Scientist: The target is a bacterial HIRAN domain-containing protein.
Target sequence: MPSRKKVILQESPLAGFQYHRGPAIWPFLQLGETLHLKREPSNPHDRYAIAVWFKNEHLGYIPKRENRTLARLLDQGERLEATIIRLLDDDNPWRRIRFQVTWIGERTSEWVS
Starting binder: MSDEVSITLKYDDDKNIYKARIKKGKAEEIFIEENPSEEDPEIYDKIDDAVLEILKELKEEEQ

In silico complex, binder last:
Amino acid sequence: MPSRKKVILQESPLAGFQYHRGPAIWPFLQLGETLHLKREPSNPHDRYAIAVWFKNEHLGYIPKRENRTLARLLDQGERLEATIIRLLDDDNPWRRIRFQVTWIGERTSEWVS
Amino acid sequence: MSDEVSITLKYDDDKNIYKARIKKGKAEEIFIEENPSEEDPEIYDKIDDAVLEILKELKEEEQ
Repeated sequence: MPSRKKVILQESPLAGFQYHRGPAIWPFLQLGETLHLKREPSNPHDRYAIAVWFKNEHLGYIPKRENRTLARLLDQGERLEATIIRLLDDDNPWRRIRFQVTWIGERTSEWVS
Repeated sequence: MSDEVSITLKYDDDKNIYKARIKKGKAEEIFIEENPSEEDPEIYDKIDDAVLEILKELKEEEQ
């Protein structure tokens, strides 16, 4: 029976909500949805940039002030998962989405292909 | 009841403060940095070391 250890690393607001696909897909976002973290080491504005995606839709970024440890973990090959923990229909884009970032350990079974 | 682990970093923009909390079971460490450097906050030195140590221990337990 596969199991994985998890460690909560961070709760963050989404940065840049207003500049990406969040407004267009807002009605489809739900609490508990998994968000995907994509490292952007070549980002000219932030070498620690981590983009936040819902499926194939770019939602924004992990805030620059809170991203360095997560970026280093991703660069080392660690698995990180983000989950929506709050959605607020608010005029302030920083209040629209909060998510929790969790480190995901390896599965106890490596035999499934 | 299990030895749960959590590591939390938050930046309070209104107060210009980083606060980090590292909890392992009953053990808890809190680090605070007021008026951090924008380019090289000191709190990351403490958090990065703690995160690497905790994750290393968890990986060893998976063996």
The structures and the binding outcomes we discuss are all a model's computations, and none has been measured. The first mutant carries L58->A and K59->T, neighbours on the binder's helix. Is it likely to be harmful to binding?

Colleague: Yes, the prediction is that it is very harmful. In the baseline, which is still the starting design, L58 lies against K5 and W103 of the target, while K59 forms a salt bridge with target E78 and also rests on W103. The mutant has no reliably modelled placement, so its new contacts can't be read. My inference is that alanine is too small to fill leucine's place and threonine has no charge to offer E78. The baseline stays.

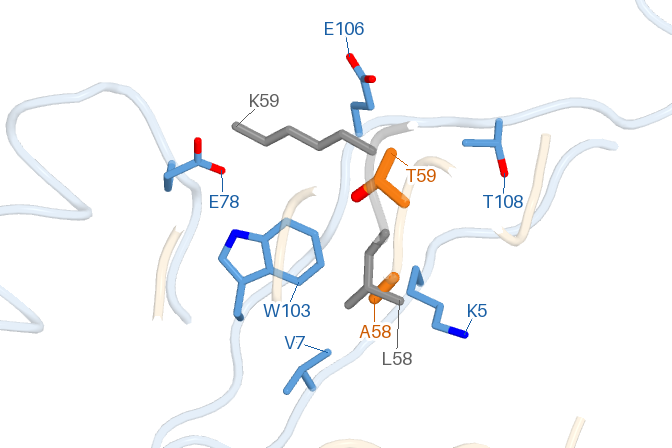
Old side chains are gray, new ones orange and target residues blue: K59->T and L58->A near target K5, V7, E78, W103, E106 and T108. Dashes in these pictures mark polar contacts in a single prediction; only those that persist from model to model count as bonds in the text.

Scientist: The next mutant combines N16->Q and Y18->E on strand 2 with E61->W near the end of the helix. How does it bind compared with the baseline?

Colleague: Much more weakly, by prediction. N16 and Y18 only graze target R65, but E61 makes a salt bridge with target K5. Tryptophan carries no charge, so losing that bridge may be part of the trouble. The model can't settle on a pose for this mutant, and the three mutations can't be separated. The baseline is unchanged.

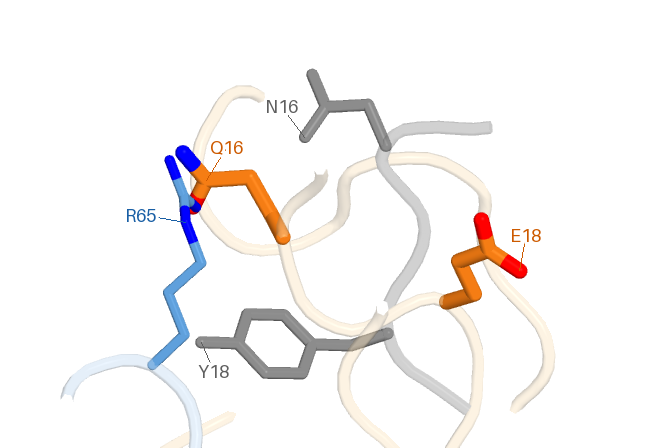
Y18->E and N16->Q, laid onto the earlier design's pose, near target R65.

Scientist: True or false: putting in Y11->F on strand 1, K59->M on the helix and E62->Q in the tail changes binding very little?

Colleague: False; binding is predicted to deteriorate badly. Y11 packs against target R65 and E66, K59 pairs with target E78 and covers W103, and E62 sits against target K5. What replaces those contacts is unknown, because the modelled pose isn't trustworthy. Methionine can still cover a greasy surface but can't pair with E78, which may contribute. The baseline holds.

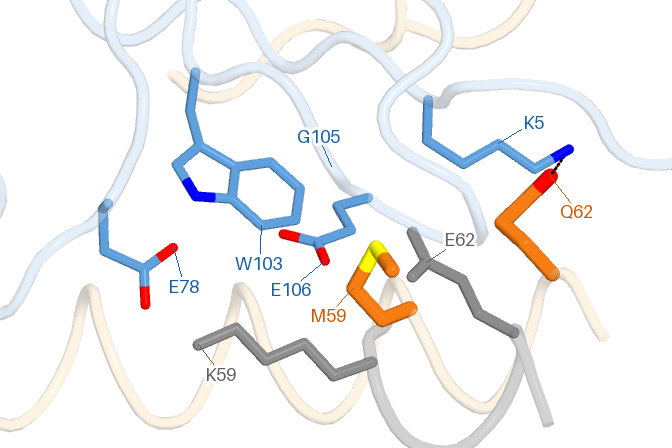
K59->M and E62->Q near target K5, E78, W103, G105 and E106.

Scientist: Now a single mutation, S37->L, in the loop before the helix. What outcome would you anticipate?

Colleague: A decline, a clear one in the predictions. S37 has no lasting contact with the target, and the model gives no dependable position for L37. The contacts therefore don't explain the result. S37 stays in the baseline.

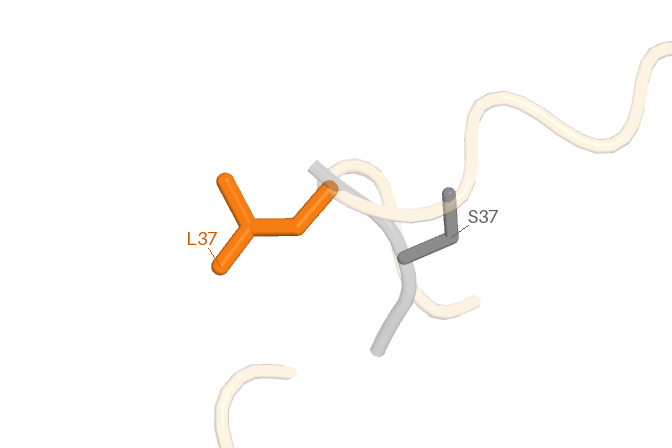
S37->L, with no target residue close enough to be drawn.

Scientist: The next mutant has S37->L again, joined by N16->D on strand 2 and E62->D in the tail. Does that strengthen or weaken the complex?

Colleague: It strengthens it, by a large predicted margin. L37 now packs on target K64 and R65. D62 leaves K5 and lies against target R107, while D16 has no steady contact. Elsewhere, Y18 gains an H-bond to target T69, E39 reaches target Y48 and L52 reaches target L73, though D48 no longer packs on T69. Leucine may be covering the long carbon chains of K64 and R65. Even so, S37->L alone was predicted to hurt, so the credit belongs to the combination. All three mutations enter the baseline.

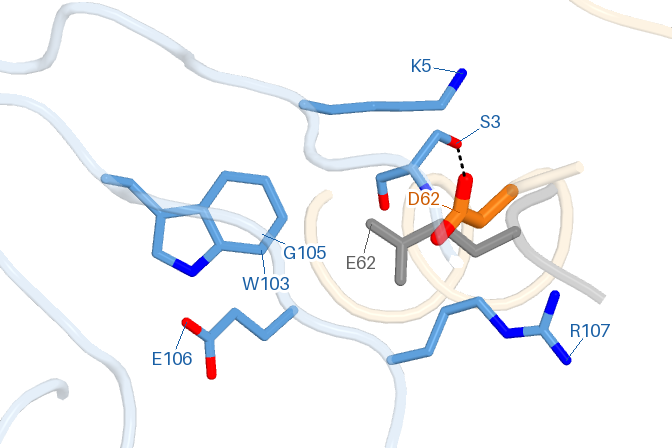
E62->D near target S3, K5, W103, G105, E106 and R107.

Scientist: From there, D48->E on the helix. It keeps the charge and adds length. Is it likely to be harmful?

Colleague: Yes, very harmful by prediction. D48 has an H-bond to target T69 as well as a salt bridge and packing with target R72. E48 keeps both R72 contacts but loses the H-bond. Y18 also loses its H-bond to T69, and L37 comes away from K64 and R65. Perhaps the longer side chain suits the spot beside T69 less well in this baseline, which keeps D48.

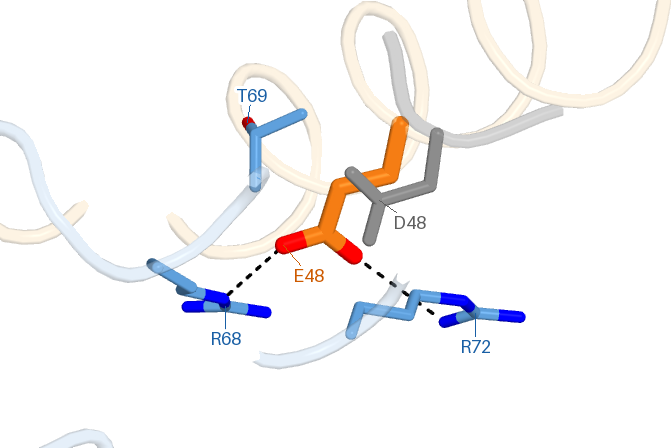
D48->E near target R68, T69 and R72.

Scientist: Next is Y44->W, one aromatic for another at the start of the helix. How does this mutant bind compared with the baseline?

Colleague: Far more weakly, according to the model. Yet the residue's own contact survives: Y44 packs on target R68, and so does W44. D48 even regains packing on target T69. The losses are elsewhere, in Y18's H-bond to T69 and E39's contact with target Y48. Those changes seem too modest to explain so large a drop. Y44 stays.

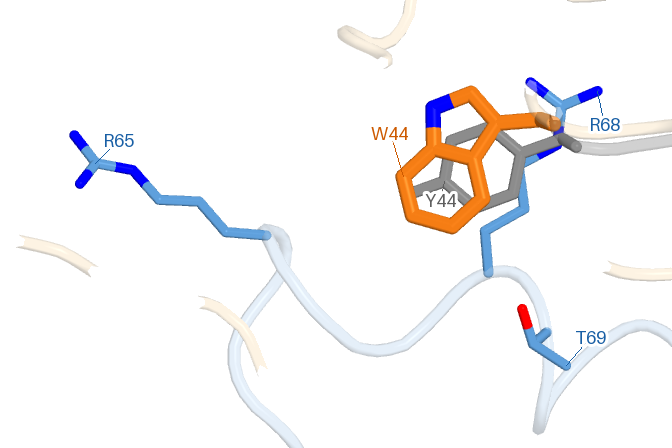
Y44->W near target R65, R68 and T69.

Scientist: Y44->W again, this time with E33->V on strand 3. True or false: binding changes very little?

Colleague: False; binding is predicted to improve, by a clear but not dramatic step. W44 again packs on target R68, and D48 again packs on T69. Y18 swaps its H-bond from T69 to target Q10, and E39 still loses Y48. Since E33->V is the only difference from the previous mutant, the reversal goes with it, yet neither E33 nor V33 has a steady contact with the target. The contacts don't say why. Both mutations join the baseline.

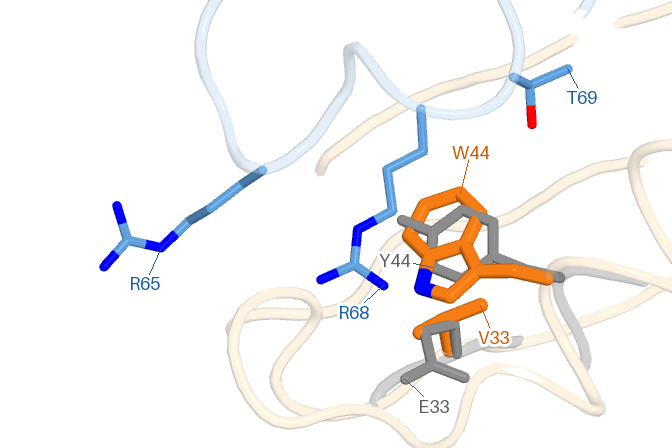
Y44->W and E33->V near target R65, R68 and T69.

Scientist: Now L9->E on strand 1 with Q63->E at the very end of the chain. What would you anticipate?

Colleague: A steep predicted decline. The binder's L9 pairs backbone to backbone with the target's own L9, and its side chain packs on target L9, Q10 and T69. Q63 only brushes target W111. The mutant's pose is too uncertain to interpret, but a charged glutamate is probably a poor substitute for leucine against a greasy neighbour. The baseline remains as it was.

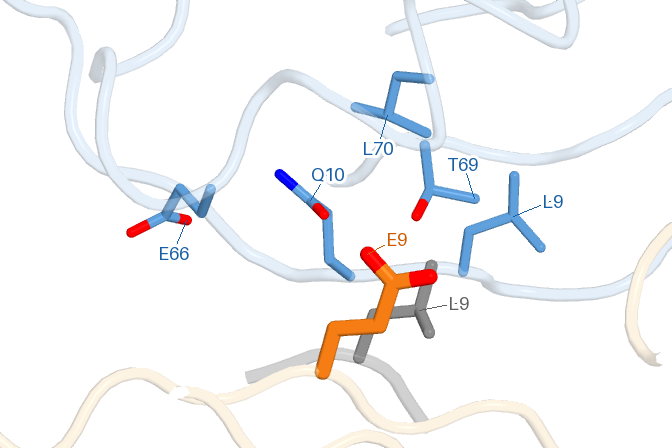
L9->E near target L9, Q10, E66, T69 and L70.

Scientist: The next mutant carries Y18->H on strand 2, plus W44->D and L58->Y on the helix. Does it strengthen or weaken the complex?

Colleague: It weakens it severely in the predictions. Y18 had an H-bond to target Q10 and packing on E66; H18 has no steady contact. W44's packing on target R68 gives way to an H-bond from D44's backbone. Y58 still covers K5 and W103, adds target V7, and makes a backbone H-bond to K5. The whole pose shifts: V5 and L55 gain contact with V7, and D48 gains a salt bridge with R68, but binder L9 leaves target L9 and Q10, and D16 loses a salt bridge with R65. One plausible factor is that aspartate lacks tryptophan's broad surface for R68. None of the three is adopted.

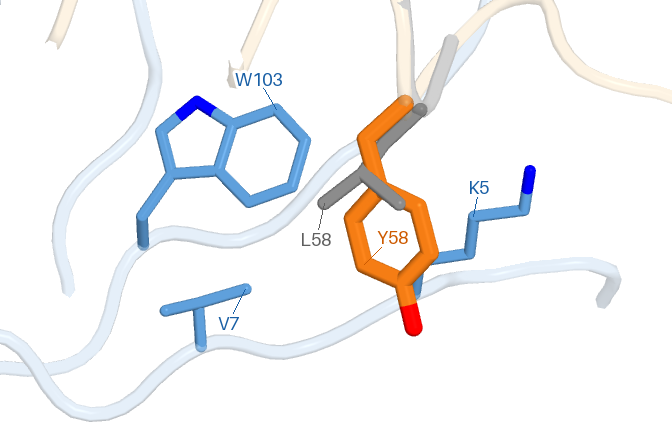
L58->Y near target K5, V7 and W103.

Scientist: L55->I, on the helix, is a swap between two greasy residues of equal size. Is it likely to be harmful?

Colleague: Yes, moderately so by prediction. L55 packs on target L73 and W103. I55 keeps W103 but trades L73 for E78, a charged residue. As greasiness and size barely differ, the changed shape of the side chain is the likelier reason. L55 stays in the baseline.

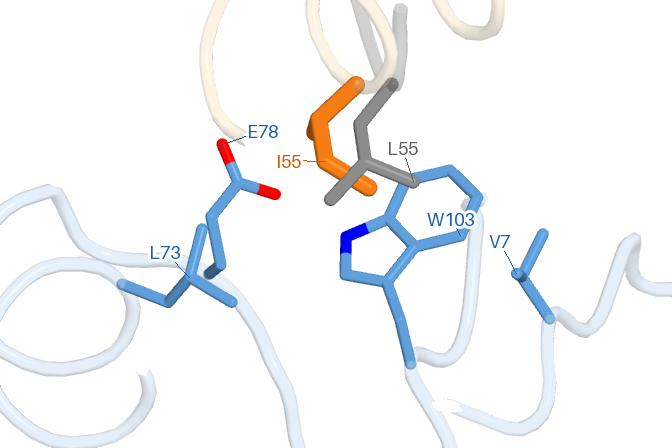
L55->I near target V7, L73, E78 and W103.

Scientist: Y11->H, on strand 1. How does that mutant bind compared with the baseline?

Colleague: Much more weakly, the model predicts. Y11 has an H-bond to target R65 and packs on R65 and E66; H11 holds none of it. I7 gains a backbone pairing with target I8, L9 touches E66 and Y18 packs on R65. Against that, binder L9 loses target L9, Y18 loses its H-bond to Q10 and L37 loses K64. Histidine's smaller, more polar ring may simply cover less of this patch. Y11 is retained.

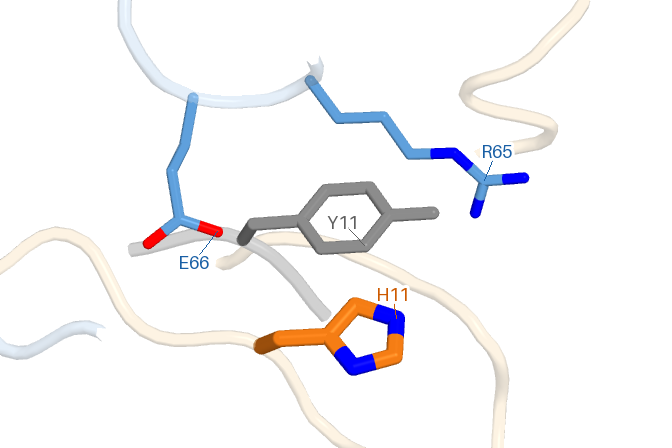
Y11->H near target R65 and E66.

Scientist: Y18->F, on strand 2, removes only a hydroxyl. True or false: it changes binding very little?

Colleague: False; binding is predicted to improve clearly. Y18 has an H-bond to target Q10 and packs on target E66. F18 gives up the H-bond and keeps the packing. That suggests the ring matters more here than the polar group. F18 goes into the baseline.

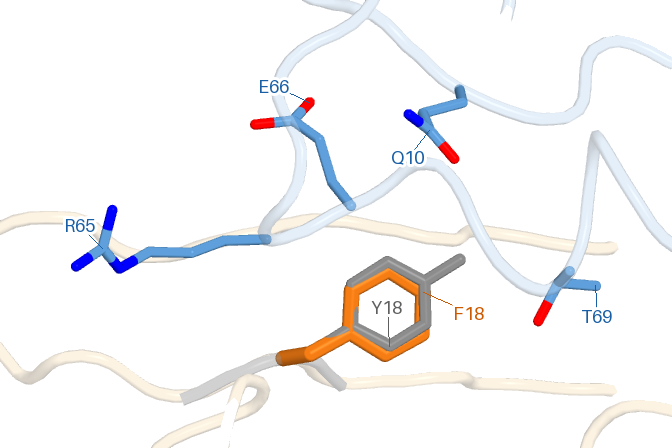
Y18->F near target Q10, R65, E66 and T69.

Scientist: Next, D45->E and D48->E together, both on the helix. What outcome would you anticipate?

Colleague: Essentially no change, by prediction. D45 has a salt bridge with target R68, and E45 loses it. E48, however, now bridges both R68 and R72, though it gives up D48's H-bond and packing with T69. The new charge pairing may offset what is lost. D48->E alone looked very costly in an earlier baseline, so its effect seems to depend on the surrounding sequence. The baseline keeps both aspartates.

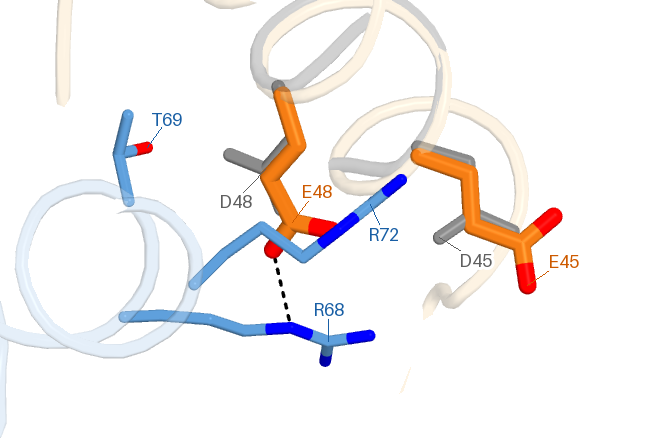
D48->E and D45->E near target R68, T69 and R72.

Scientist: Then L37->Q in the loop, with D49->W and K59->Y on the helix. Does this mutant strengthen or weaken the complex?

Colleague: It weakens it greatly, in the model's estimate. Q37 keeps target R65 but loses K64. D49's salt bridge with target R72 disappears, and W49 touches nothing steadily. Y59 still packs on W103 and adds R107, but K59's salt bridge with E78 is gone. D45 picks up R72, while D16 loses its bridge to R65, D48 its packing on T69 and L52 its packing on R72. Replacing two charged residues with uncharged rings probably costs more than the rings return. The baseline doesn't move.

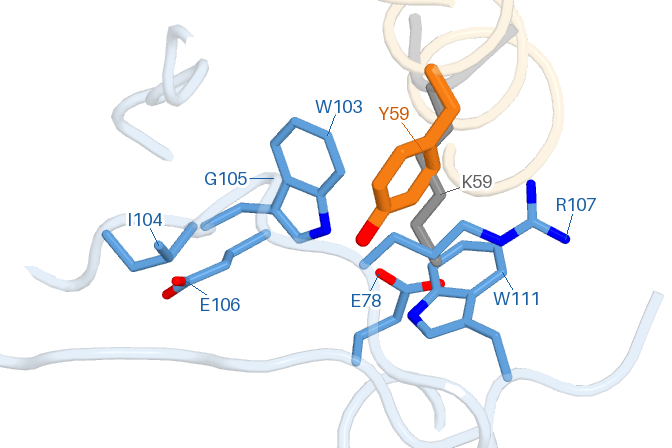
K59->Y near target E78, W103, I104, G105, E106, R107 and W111.

Scientist: K23->R, on strand 2. Is it likely to be harmful?

Colleague: No, it is predicted to be about neutral. Neither K23 nor R23 has a steady contact with the target, and the positive charge is preserved. The baseline keeps K23.

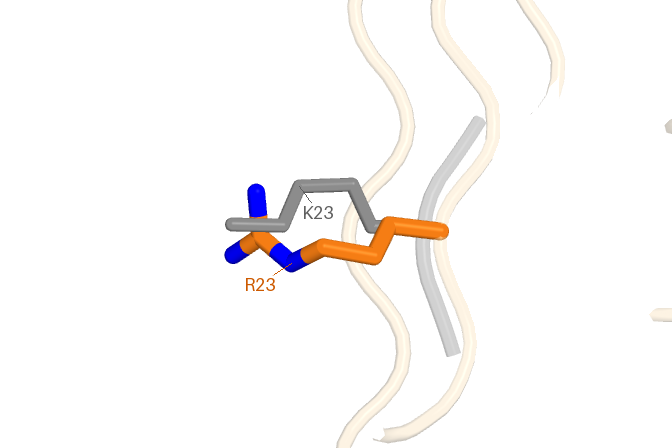
K23->R, with no target residue close enough to be drawn.

Scientist: I7->L, on strand 1. How does it bind compared with the baseline?

Colleague: Far more weakly, by prediction. I7 packs on target V7 and L9; L7 reaches only L9, and D48 also loses its packing on T69. Both residues are equally greasy, so shape again looks like the likelier cause. I7 stays.

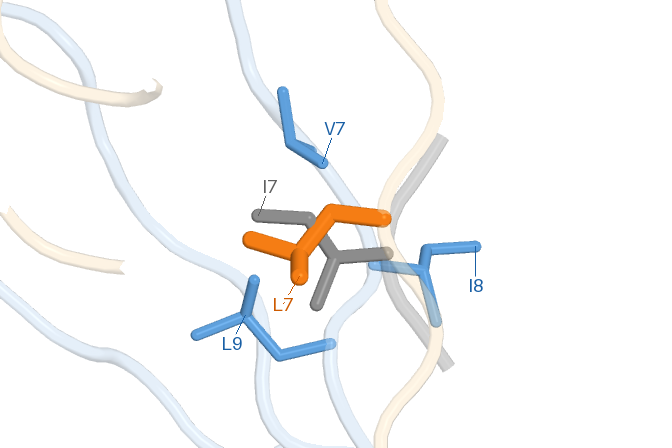
I7->L near target V7, I8 and L9.

Scientist: And E29->K on strand 3, together with D48->E. True or false: binding changes very little?

Colleague: True, as far as the predictions go. Neither E29 nor K29 has a steady contact. E48 again bridges target R68 and R72 while losing the H-bond and packing with T69, and V51 loses T69 too. The second arginine may make up for those losses. The baseline is kept.

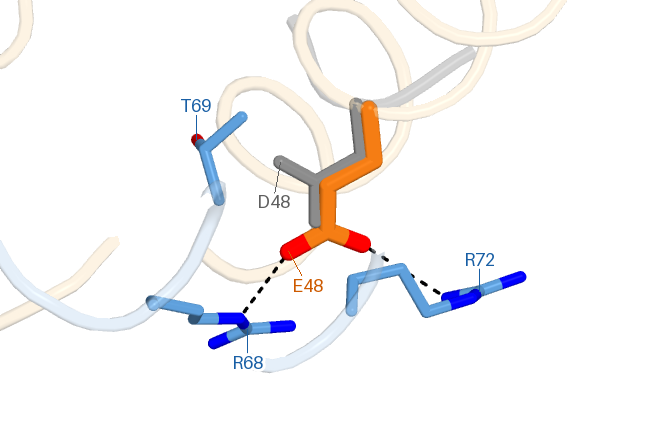
D48->E near target R68, T69 and R72.

Scientist: That was the last mutant. Which design is the overall best?

Colleague: The one set by Y18->F. Relative to the start it carries N16->D, Y18->F, E33->V, S37->L, Y44->W and E62->D, and it is predicted to bind far better.
Final design: MSDEVSITLKYDDDKDIFKARIKKGKAEEIFIVENPLEEDPEIWDKIDDAVLEILKELKEEDQ

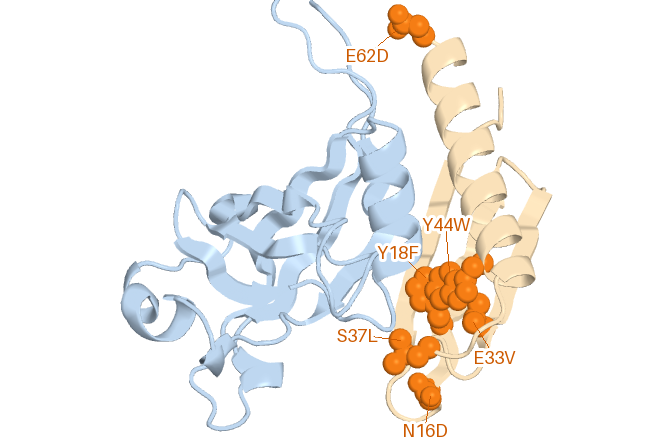
The whole final complex, target pale blue and binder pale orange, with the side chains that differ from the start as orange spheres.

Scientist: So what does this target want from a binder?

Colleague: The predictions favor three kinds of side chain, each in its own place. On strand 1, I7 and L9 should stay greasy and well shaped against target V7 and L9. I7->L alone was costly; L9->E was too, though with a companion. Beside them, Y11 and F18 offer rings to R65 and E66, and histidine did poorly at 11.

Along the first half of the helix, the target shows R68 and R72, which favor negative charge at 45, 48 and 49. Aspartate at 48 also reaches T69. Glutamate there ranged from very harmful to neutral depending on the baseline, so aspartate is the safer choice. W44 covers R68, but its benefit appeared only alongside V33.

Further along, V51, L52, L55 and L58 form a greasy strip against L73 and W103, with L58 also covering K5. L55->I lost ground, while V51 and L52 were never varied. K59 pairs with E78, and every mutant that replaced it was predicted to be far worse, though always with other mutations.

In the loop, L37 covers K64 and R65, but it helped only in company. What to avoid, then, is shrinking or reshaping the greasy contacts, or trading the paired charges for neutral residues. Judge mutations in the baseline they will live in, because the same one can change its predicted effect.